Antibody Fv replacements against a stage 0 sporulation protein A homolog

The target is the stage 0 sporulation protein A homolog from Enterocloster bolteae.

Target sequence: METRILIVSKDSYLRNQLYQILYTASYDCYLASTRLAASVICKMFTPDVIMIDIILPFRDIAELLKMVPADCSCNVIAIKPNLFPQPLIDYDIKYNLSQPLDYSSTMNLFSTLPNQP

Starting Fv, with heavy chain (HC) and light chain (LC) each numbered sequentially: VH: EVQLVESGPALVKPTQTLTLTCSFSGFSLSAGIFAASWIRQPPGKALEWLALILTVGEQVYITYSSSLKTRLTISKDTSKSQVVLTMTNMDPVDTATYYCARVHEHGDYFGREFGLWGRGTLVTVSS VL: QPVLTQPPSASGTPGQRVTISCSGSSSDIRILEASWYQQVPGTAPKLLIYGNSNRASGVPDRFSGSKSATSASLAISGLQSEDEADYYCAAKPASSPHDLVFGGGTKLTVL

The predicted pose of the binder on its target:
Amino acid sequence: METRILIVSKDSYLRNQLYQILYTASYDCYLASTRLAASVICKMFTPDVIMIDIILPFRDIAELLKMVPADCSCNVIAIKPNLFPQPLIDYDIKYNLSQPLDYSSTMNLFSTLPNQP
Amino acid sequence: EVQLVESGPALVKPTQTLTLTCSFSGFSLSAGIFAASWIRQPPGKALEWLALILTVGEQVYITYSSSLKTRLTISKDTSKSQVVLTMTNMDPVDTATYYCARVHEHGDYFGREFGLWGRGTLVTVSS
Amino acid sequence: QPVLTQPPSASGTPGQRVTISCSGSSSDIRILEASWYQQVPGTAPKLLIYGNSNRASGVPDRFSGSKSATSASLAISGLQSEDEADYYCAAKPASSPHDLVFGGGTKLTVL
Repeated sequence: METRILIVSKDSYLRNQLYQILYTASYDCYLASTRLAASVICKMFTPDVIMIDIILPFRDIAELLKMVPADCSCNVIAIKPNLFPQPLIDYDIKYNLSQPLDYSSTMNLFSTLPNQP
Repeated sequence: EVQLVESGPALVKPTQTLTLTCSFSGFSLSAGIFAASWIRQPPGKALEWLALILTVGEQVYITYSSSLKTRLTISKDTSKSQVVLTMTNMDPVDTATYYCARVHEHGDYFGREFGLWGRGTLVTVSS
Repeated sequence: QPVLTQPPSASGTPGQRVTISCSGSSSDIRILEASWYQQVPGTAPKLLIYGNSNRASGVPDRFSGSKSATSASLAISGLQSEDEADYYCAAKPASSPHDLVFGGGTKLTVL
């Protein structure tokens, strides 16, 4: 079973860029542009990794994080703009990826993620 | 008012491919999201989930029962308001009533619960 | 493959409370979300409980659902003769969250 990646962003260019990188690496990708769509995909497909565009509203990120079951080994990655002056939101998101994105830096981050069961 | 109607052959020979169609009408999509599933029930036995299809706008996502996934294909024909299930290499143990179902939604809630079911169609696999 | 176990039968008299259990085949099988269905013989299943404890539209208050980490329970209070039916639980097991598993069903008899 391929590793399942959910990409949550309103930016279609960002979603397509990540899709191409991850598809080339043989990941199964799910795309969402709204909190509701992301929530439905989480409920129905149970992603192994959730990549969240940090510019989403605070409330939407908080609601998505509540959907990660305590007993699941789902990893969350924050996608940050290149010039993001406020790095912290009040979340426990351990991994992040800064724009601009490229294949090697994205794959390097994924190699550091814990094994998925 | 949402209605679901299953259609397909009542009798299939062993090794043949089964194609079932679920026609749906009278529905209102919330936020461009549609999800439907197929479930079967052998006579006198328990329900068995087969497949789920989710559409979010133009994106289509599919998952299958792990034990049957090599034999199943689910698709949606939006122009005909239909969801289609194909199951290959039918065997007498696949004799069952086949149901299509809509995923339950309530406000913002969408889960793997089935709030609306068709009446079912009995498929008998016999030589 | 995870299996959900229900008692094969249950019974009660009108007015009583009956509880139907649903548990994983071992104590290590955790259930993420649970739902309950009623099936009158010869008809399609009807959703009773979704999201562990929420009643579906039109379901009487005497039906209630609850869940622990490894089991789910359907309670029917004020038992009535029309409650005689088959009852199925369904759940997403944590070990196989892509699957949906139904329990074996419980035949409820109203004495």

Every structure here is modeled, and every statement about binding is a prediction from a computed interface score, not a measurement.

1. What does LC p.Pro97Asn do to the starting design, our first reference? It is predicted to weaken binding and is dropped. In CDR-L3, Pro97 rests against target Thr46, whereas the mutant cannot be placed reliably on the target. Losing the rigid, nonpolar ring may unsettle this contact.

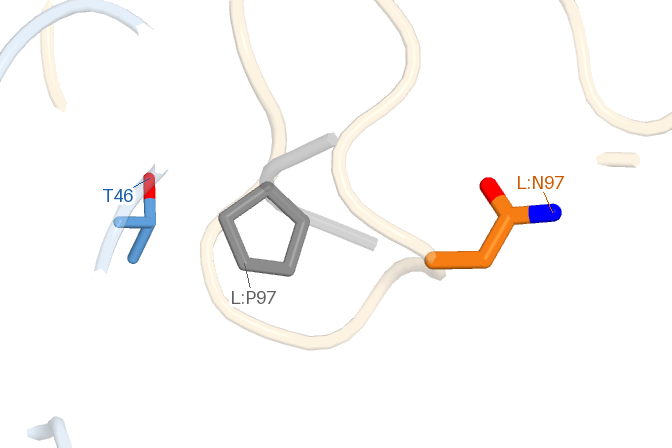
LC p.Pro97Asn overlaid on the reference pose near target Thr46, with the old side chain gray, the new one orange and the target blue. Dashes in these pictures mark polar contacts in a single prediction; the text goes by what most predictions agree on, which may be fewer bonds.

2. How does HC p.Tyr61Phe + p.Gly111Leu fare? It ranks far lower, so the reference stays. In CDR-H2, Tyr61 lies against target Tyr30 and Phe45 and hydrogen-bonds to the Leu31 backbone, while Gly111 in CDR-H3 grazes target Met44. The mutant has no dependable pose. The missing hydroxyl, the added leucine bulk or both could be responsible.

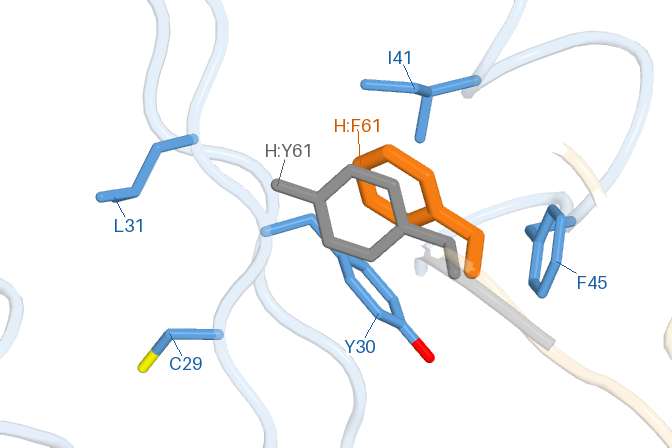
HC p.Tyr61Phe with target Tyr30, Leu31, Ile41 and Phe45.

3. What follows from HC p.Phe110Gly + LC p.Glu33His? Predicted binding is about unchanged, and neither replacement is kept. HC Phe110 covers target Leu36 and Val40, but glycine only brushes Lys43. LC position 33 trades its salt bridge with target Lys43 for a hydrogen bond to Asp71. Either the lost contacts matter little, or the gains offset them.

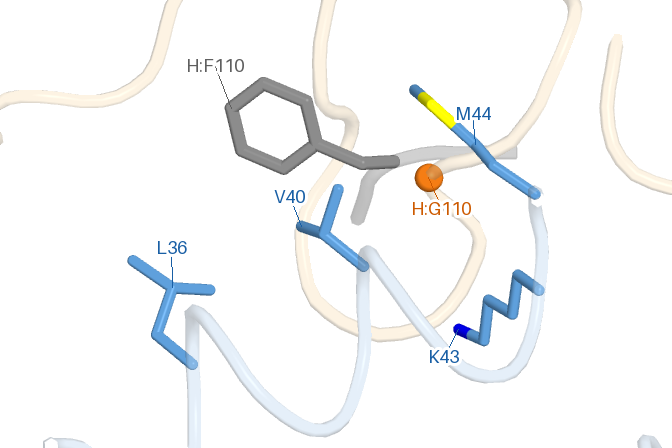
HC p.Phe110Gly with target Leu36, Val40, Lys43 and Met44.

4. Where does HC p.Asp108Gln + LC p.Pro97Val rank? It is roughly level with the reference, which stands. The salt bridge from HC Asp108 to target Arg35 becomes a neutral hydrogen bond, and LC Val97 meets target Thr46 as proline did. Each new side chain seems to do much the same job as the old.

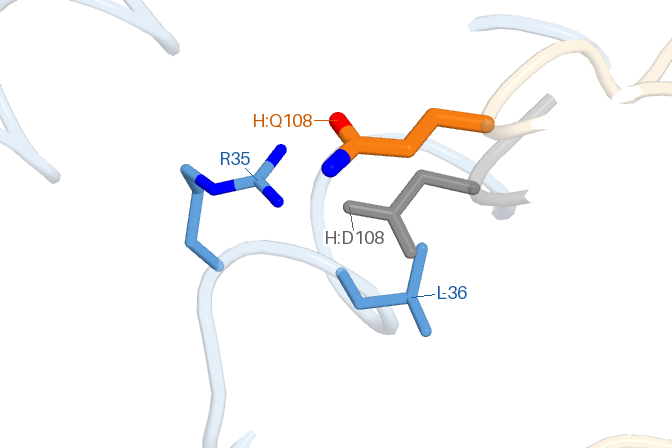
HC p.Asp108Gln beside target Arg35 and Leu36.

5. What is the effect of HC p.Tyr61Asp? The predicted effect is strongly negative, and tyrosine stays. No trustworthy pose emerges for the mutant. A short, charged aspartate probably cannot replace the ring's packing against target Tyr30 and Phase45 or reach the Leu31 backbone. Made alone, this replacement shows that the position is sensitive.

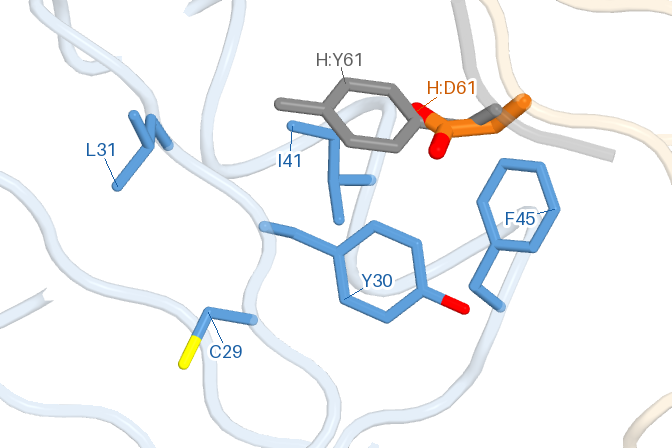
HC p.Tyr61Asp among target Tyr30, Leu31, Ile41 and Phe45.

6. How does LC p.Lys92Ser compare? It is inferior by the score and is set aside. Lys92 in CDR-L3 hydrogen-bonds to the backbone of target Lys43. Serine may be too short to span that gap, although the mutant's placement is too uncertain to confirm this.

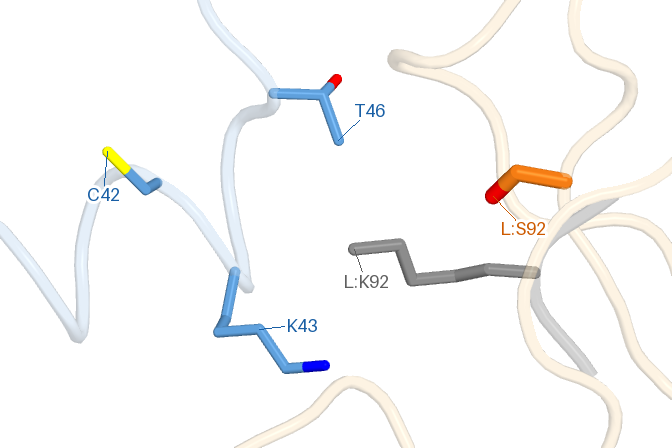
LC p.Lys92Ser with target Cys42, Lys43 and Thr46.

7. What happens with HC p.Ile33Tyr + p.Phe110Tyr? The pair is predicted to diminish binding sharply and is discarded. HC Ile33 and Phe110 both lie on the nonpolar helical patch of target Leu36 and Val40. The tyrosines may crowd it or bring unpartnered hydroxyls to it, but the pose is unresolved and their effects cannot be separated.

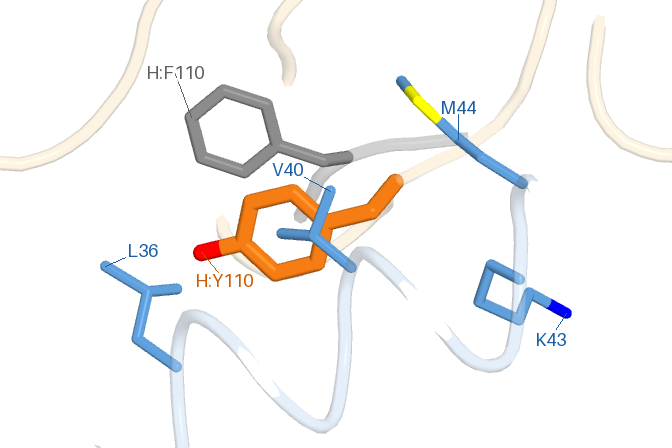
HC p.Phe110Tyr near target Leu36, Val40, Lys43 and Met44.

8. What comes of HC p.Gln59Asn + p.Arg112Asn? This mutant ranks higher and becomes the reference. HC position 59 loses a faint contact with target Leu31. HC Arg112 packed against target Met44 and hydrogen-bonded to its backbone, whereas asparagine only skims Lys43 and Met44. Elsewhere, LC Lys92 gains a hydrogen bond to that Met44 backbone, and HC Asp108 loses its salt bridge with target Arg35. These changes, mostly losses, do not readily explain the improvement.

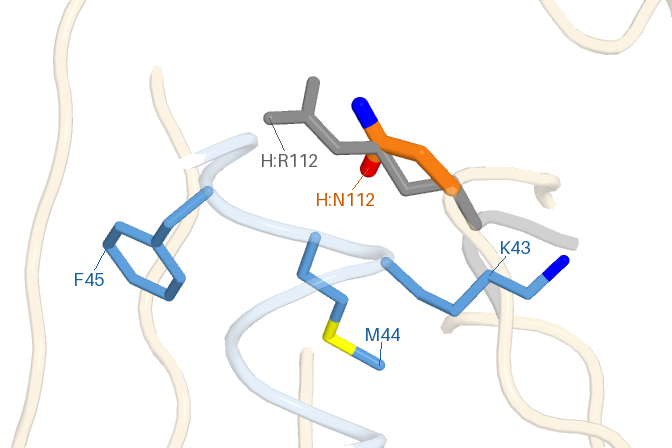
HC p.Arg112Asn with target Lys43, Met44 and Phe45.

9. How does LC p.Glu33Trp perform? It is predicted to strengthen binding and joins the reference. This CDR-L1 position gives up its salt bridge with target Lys43 and instead packs against Lys43 and Pro69. The broad indole plausibly suits the lysine's hydrocarbon stem and the proline ring. HC Asp108 also regains its bridge to target Arg35, while HC Tyr61, HC Thr63 and LC Lys92 lose interactions with target Ile41, Arg4 and Thr46, respectively.

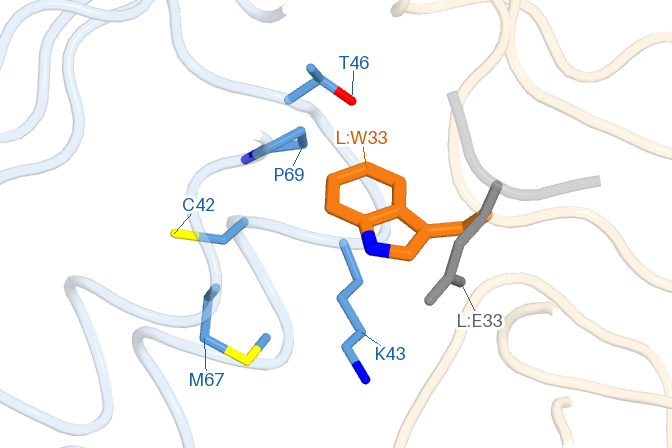
LC p.Glu33Trp with target Lys43, Thr46, Met67 and Pro69.

10. What does HC p.Tyr109Gln + p.Phe110Met do? Its predicted effect is neutral, so the reference holds. HC Gln109 makes a backbone hydrogen bond to target Lys43, which tyrosine hardly reached. HC position 110 shifts from target Leu36 and Val40 to Val40 and Met44. Among other adjustments, LC Trp33 gains target Met67, HC Ile33 loses Val40, and HC Asp108 nears the like-charged target Glu63. Gains and losses may cancel.

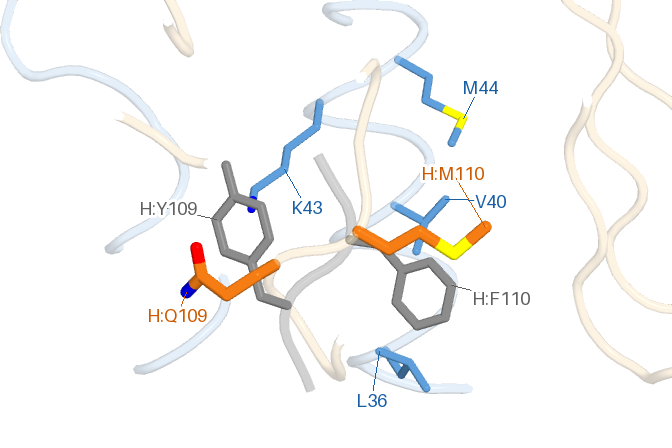
HC p.Tyr109Gln + p.Phe110Met with target Leu36, Val40, Lys43 and Met44.

11. Where does LC p.Arg30Asn + p.Pro97Ile stand? It ranks lower and is not kept. LC Asn30 still touches target Asp71 but lacks arginine's salt bridge. LC Ile97 lies against target Arg4 and Thr46, without the backbone hydrogen bond to Thr46 that Pro97 makes in the reference. Either lost interaction could account for the decline.

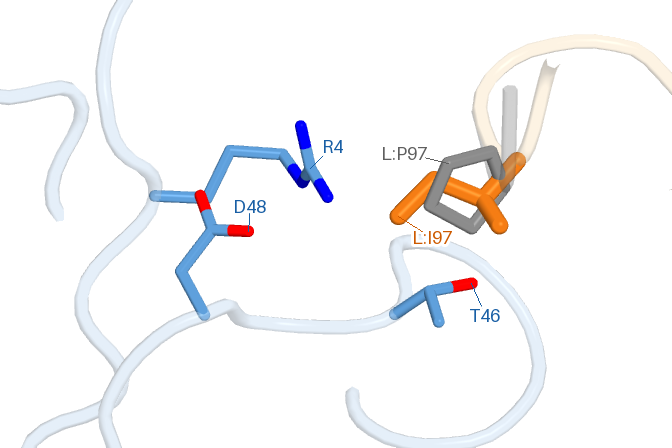
LC p.Pro97Ile beside target Arg4, Thr46 and Asp48.

12. What is the outcome of HC p.Ile33Trp? It is predicted to weaken binding greatly, and isoleucine remains. Ile33 in CDR-H1 fits against target Leu36 and Val40, while the mutant finds no convincing placement. Together with the tyrosine tried here in mutant 7, this suggests too little room for a large aromatic ring.

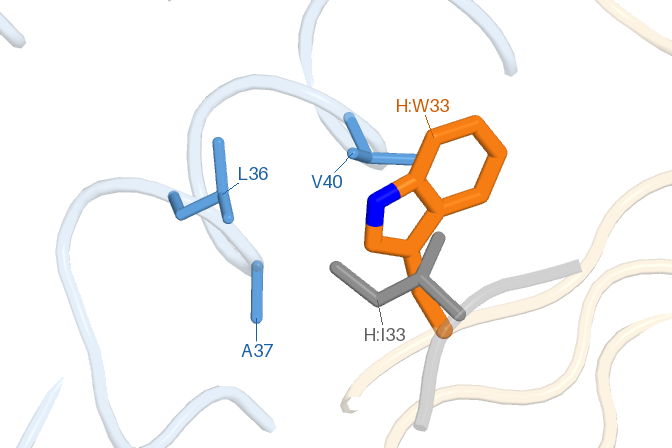
HC p.Ile33Trp with target Leu36, Ala37 and Val40.

13. How does HC p.Gly111Met + LC p.Arg30Lys turn out? The predicted effect is negative, and both are dropped. HC Met111 reaches target Val40, where glycine only grazed Lys43 and Met44, and HC Asn112 settles against Lys43. LC Lys30 stays beside target Asp71 but forms no salt bridge despite its charge. Mutant 11 lost the same bridge, which hints at its value, though neither mutant isolates it.

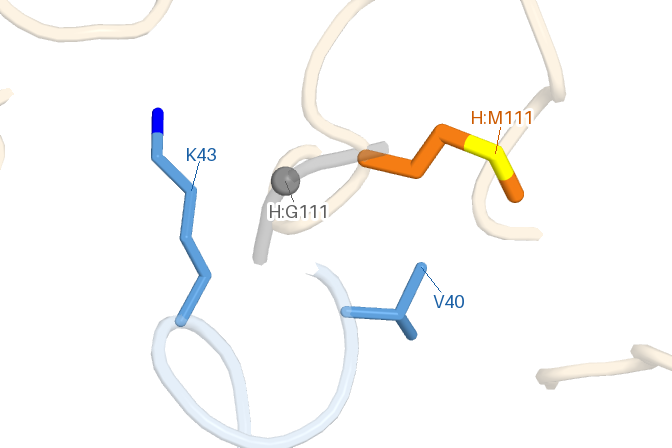
HC p.Gly111Met near target Val40 and Lys43.

14. What results from HC p.Gly57Glu + LC p.His98Arg? The pair is predicted to boost binding greatly and enters the reference. HC Gly57 had no stable contact, but glutamate lies against target Ala32, Ser33 and Ala37 and hydrogen-bonds to Ser33, its backbone and Thr34. A carboxylate suits such donors near the start of a helix. LC His98 touched target Met1; arginine keeps that contact and adds a salt bridge with Asp48, a hydrogen bond to the Glu2 backbone and packing against Arg4, despite their like charges. HC Val56 also gains target Ala37 and Ile41, and HC Thr63 bonds to Arg4 again. Both replacements look useful, but their shares are unknown.

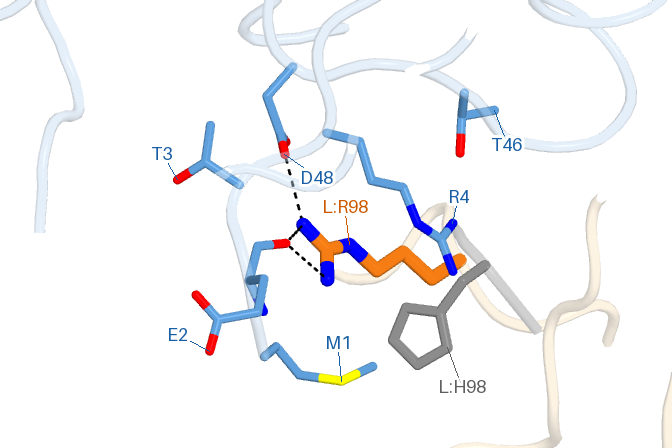
LC p.His98Arg with target Met1, Glu2, Arg4 and Asp48.

15. How does HC p.Glu58Gly + LC p.Ile31Tyr fare? It is about equal by the score, leaving the reference as it is. HC position 58 has no lasting target contact with either residue, and LC position 31 goes from none to a light touch on target Asp71. Both appear peripheral.

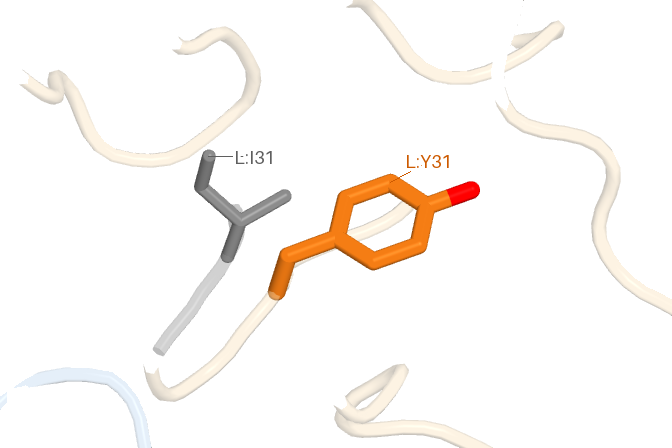
LC p.Ile31Tyr, with no target residue close enough to draw.

16. What is the effect of HC p.Val56Ile + p.Phe110Met? Predicted binding hardly moves, and neither is adopted. HC Ile56 keeps valine's contacts with target Ala37 and Ile41 and adds Val40. As in mutant 10, HC Met110 trades target Leu36 for Met44, and HC Ile33 loses Val40. Nonpolar packing seems merely to be redistributed.

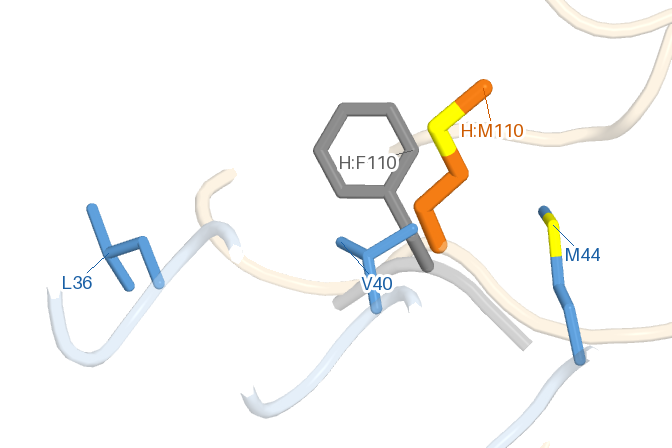
HC p.Phe110Met with target Leu36, Val40 and Met44.

The best design overall is mutant 14, which carries HC p.Gly57Glu + p.Gln59Asn + p.Arg112Asn and LC p.Glu33Trp + p.His98Arg. It ranks far higher than the start, and its interface is modeled with confidence.

Final sequence: VH: EVQLVESGPALVKPTQTLTLTCSFSGFSLSAGIFAASWIRQPPGKALEWLALILTVEENVYITYSSSLKTRLTISKDTSKSQVVLTMTNMDPVDTATYYCARVHEHGDYFGNEFGLWGRGTLVTVSS VL: QPVLTQPPSASGTPGQRVTISCSGSSSDIRILWASWYQQVPGTAPKLLIYGNSNRASGVPDRFSGSKSATSASLAISGLQSEDEADYYCAAKPASSPRDLVFGGGTKLTVL

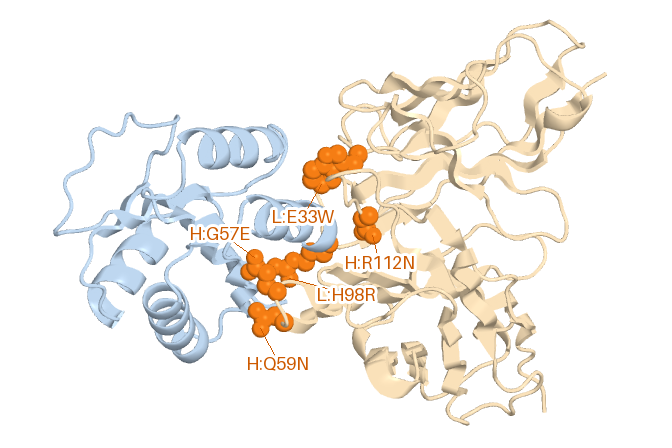
The whole final complex, with the target pale blue, the binder pale orange and side chains that differ from the start as orange spheres.

What does this target want from a binder? The predictions favor a nonpolar surface over target Leu36, Ala37, Val40, Ile41, Met44 and Phe45, supplied by HC Ile33, Ala35, Leu52, Leu54, Val56, Tyr61, Val103 and Phe110. They favor a compact aliphatic residue at HC 33 and tyrosine at HC 61, while HC 110 appears more tolerant, judging from paired replacements.

Around that core, they favor tryptophan at LC 33 against target Lys43 and Pro69, and long charged side chains that reach polar partners: HC Glu57 toward target Ser33 and Thr34, LC Arg98 toward Asp48, LC Lys92 toward the Lys43 and Met44 backbone, and probably LC Arg30 toward Asp71. HC Glu57 and LC Arg98 are supported only as a pair, as are HC Asn59 and Asn112.

The predictions argue against large aromatics at HC 33, aspartate at HC 61, serine at LC 92 and asparagine at LC 97. Enlarging HC Gly111 or replacing LC Arg30 also looks risky, although neither was tested alone.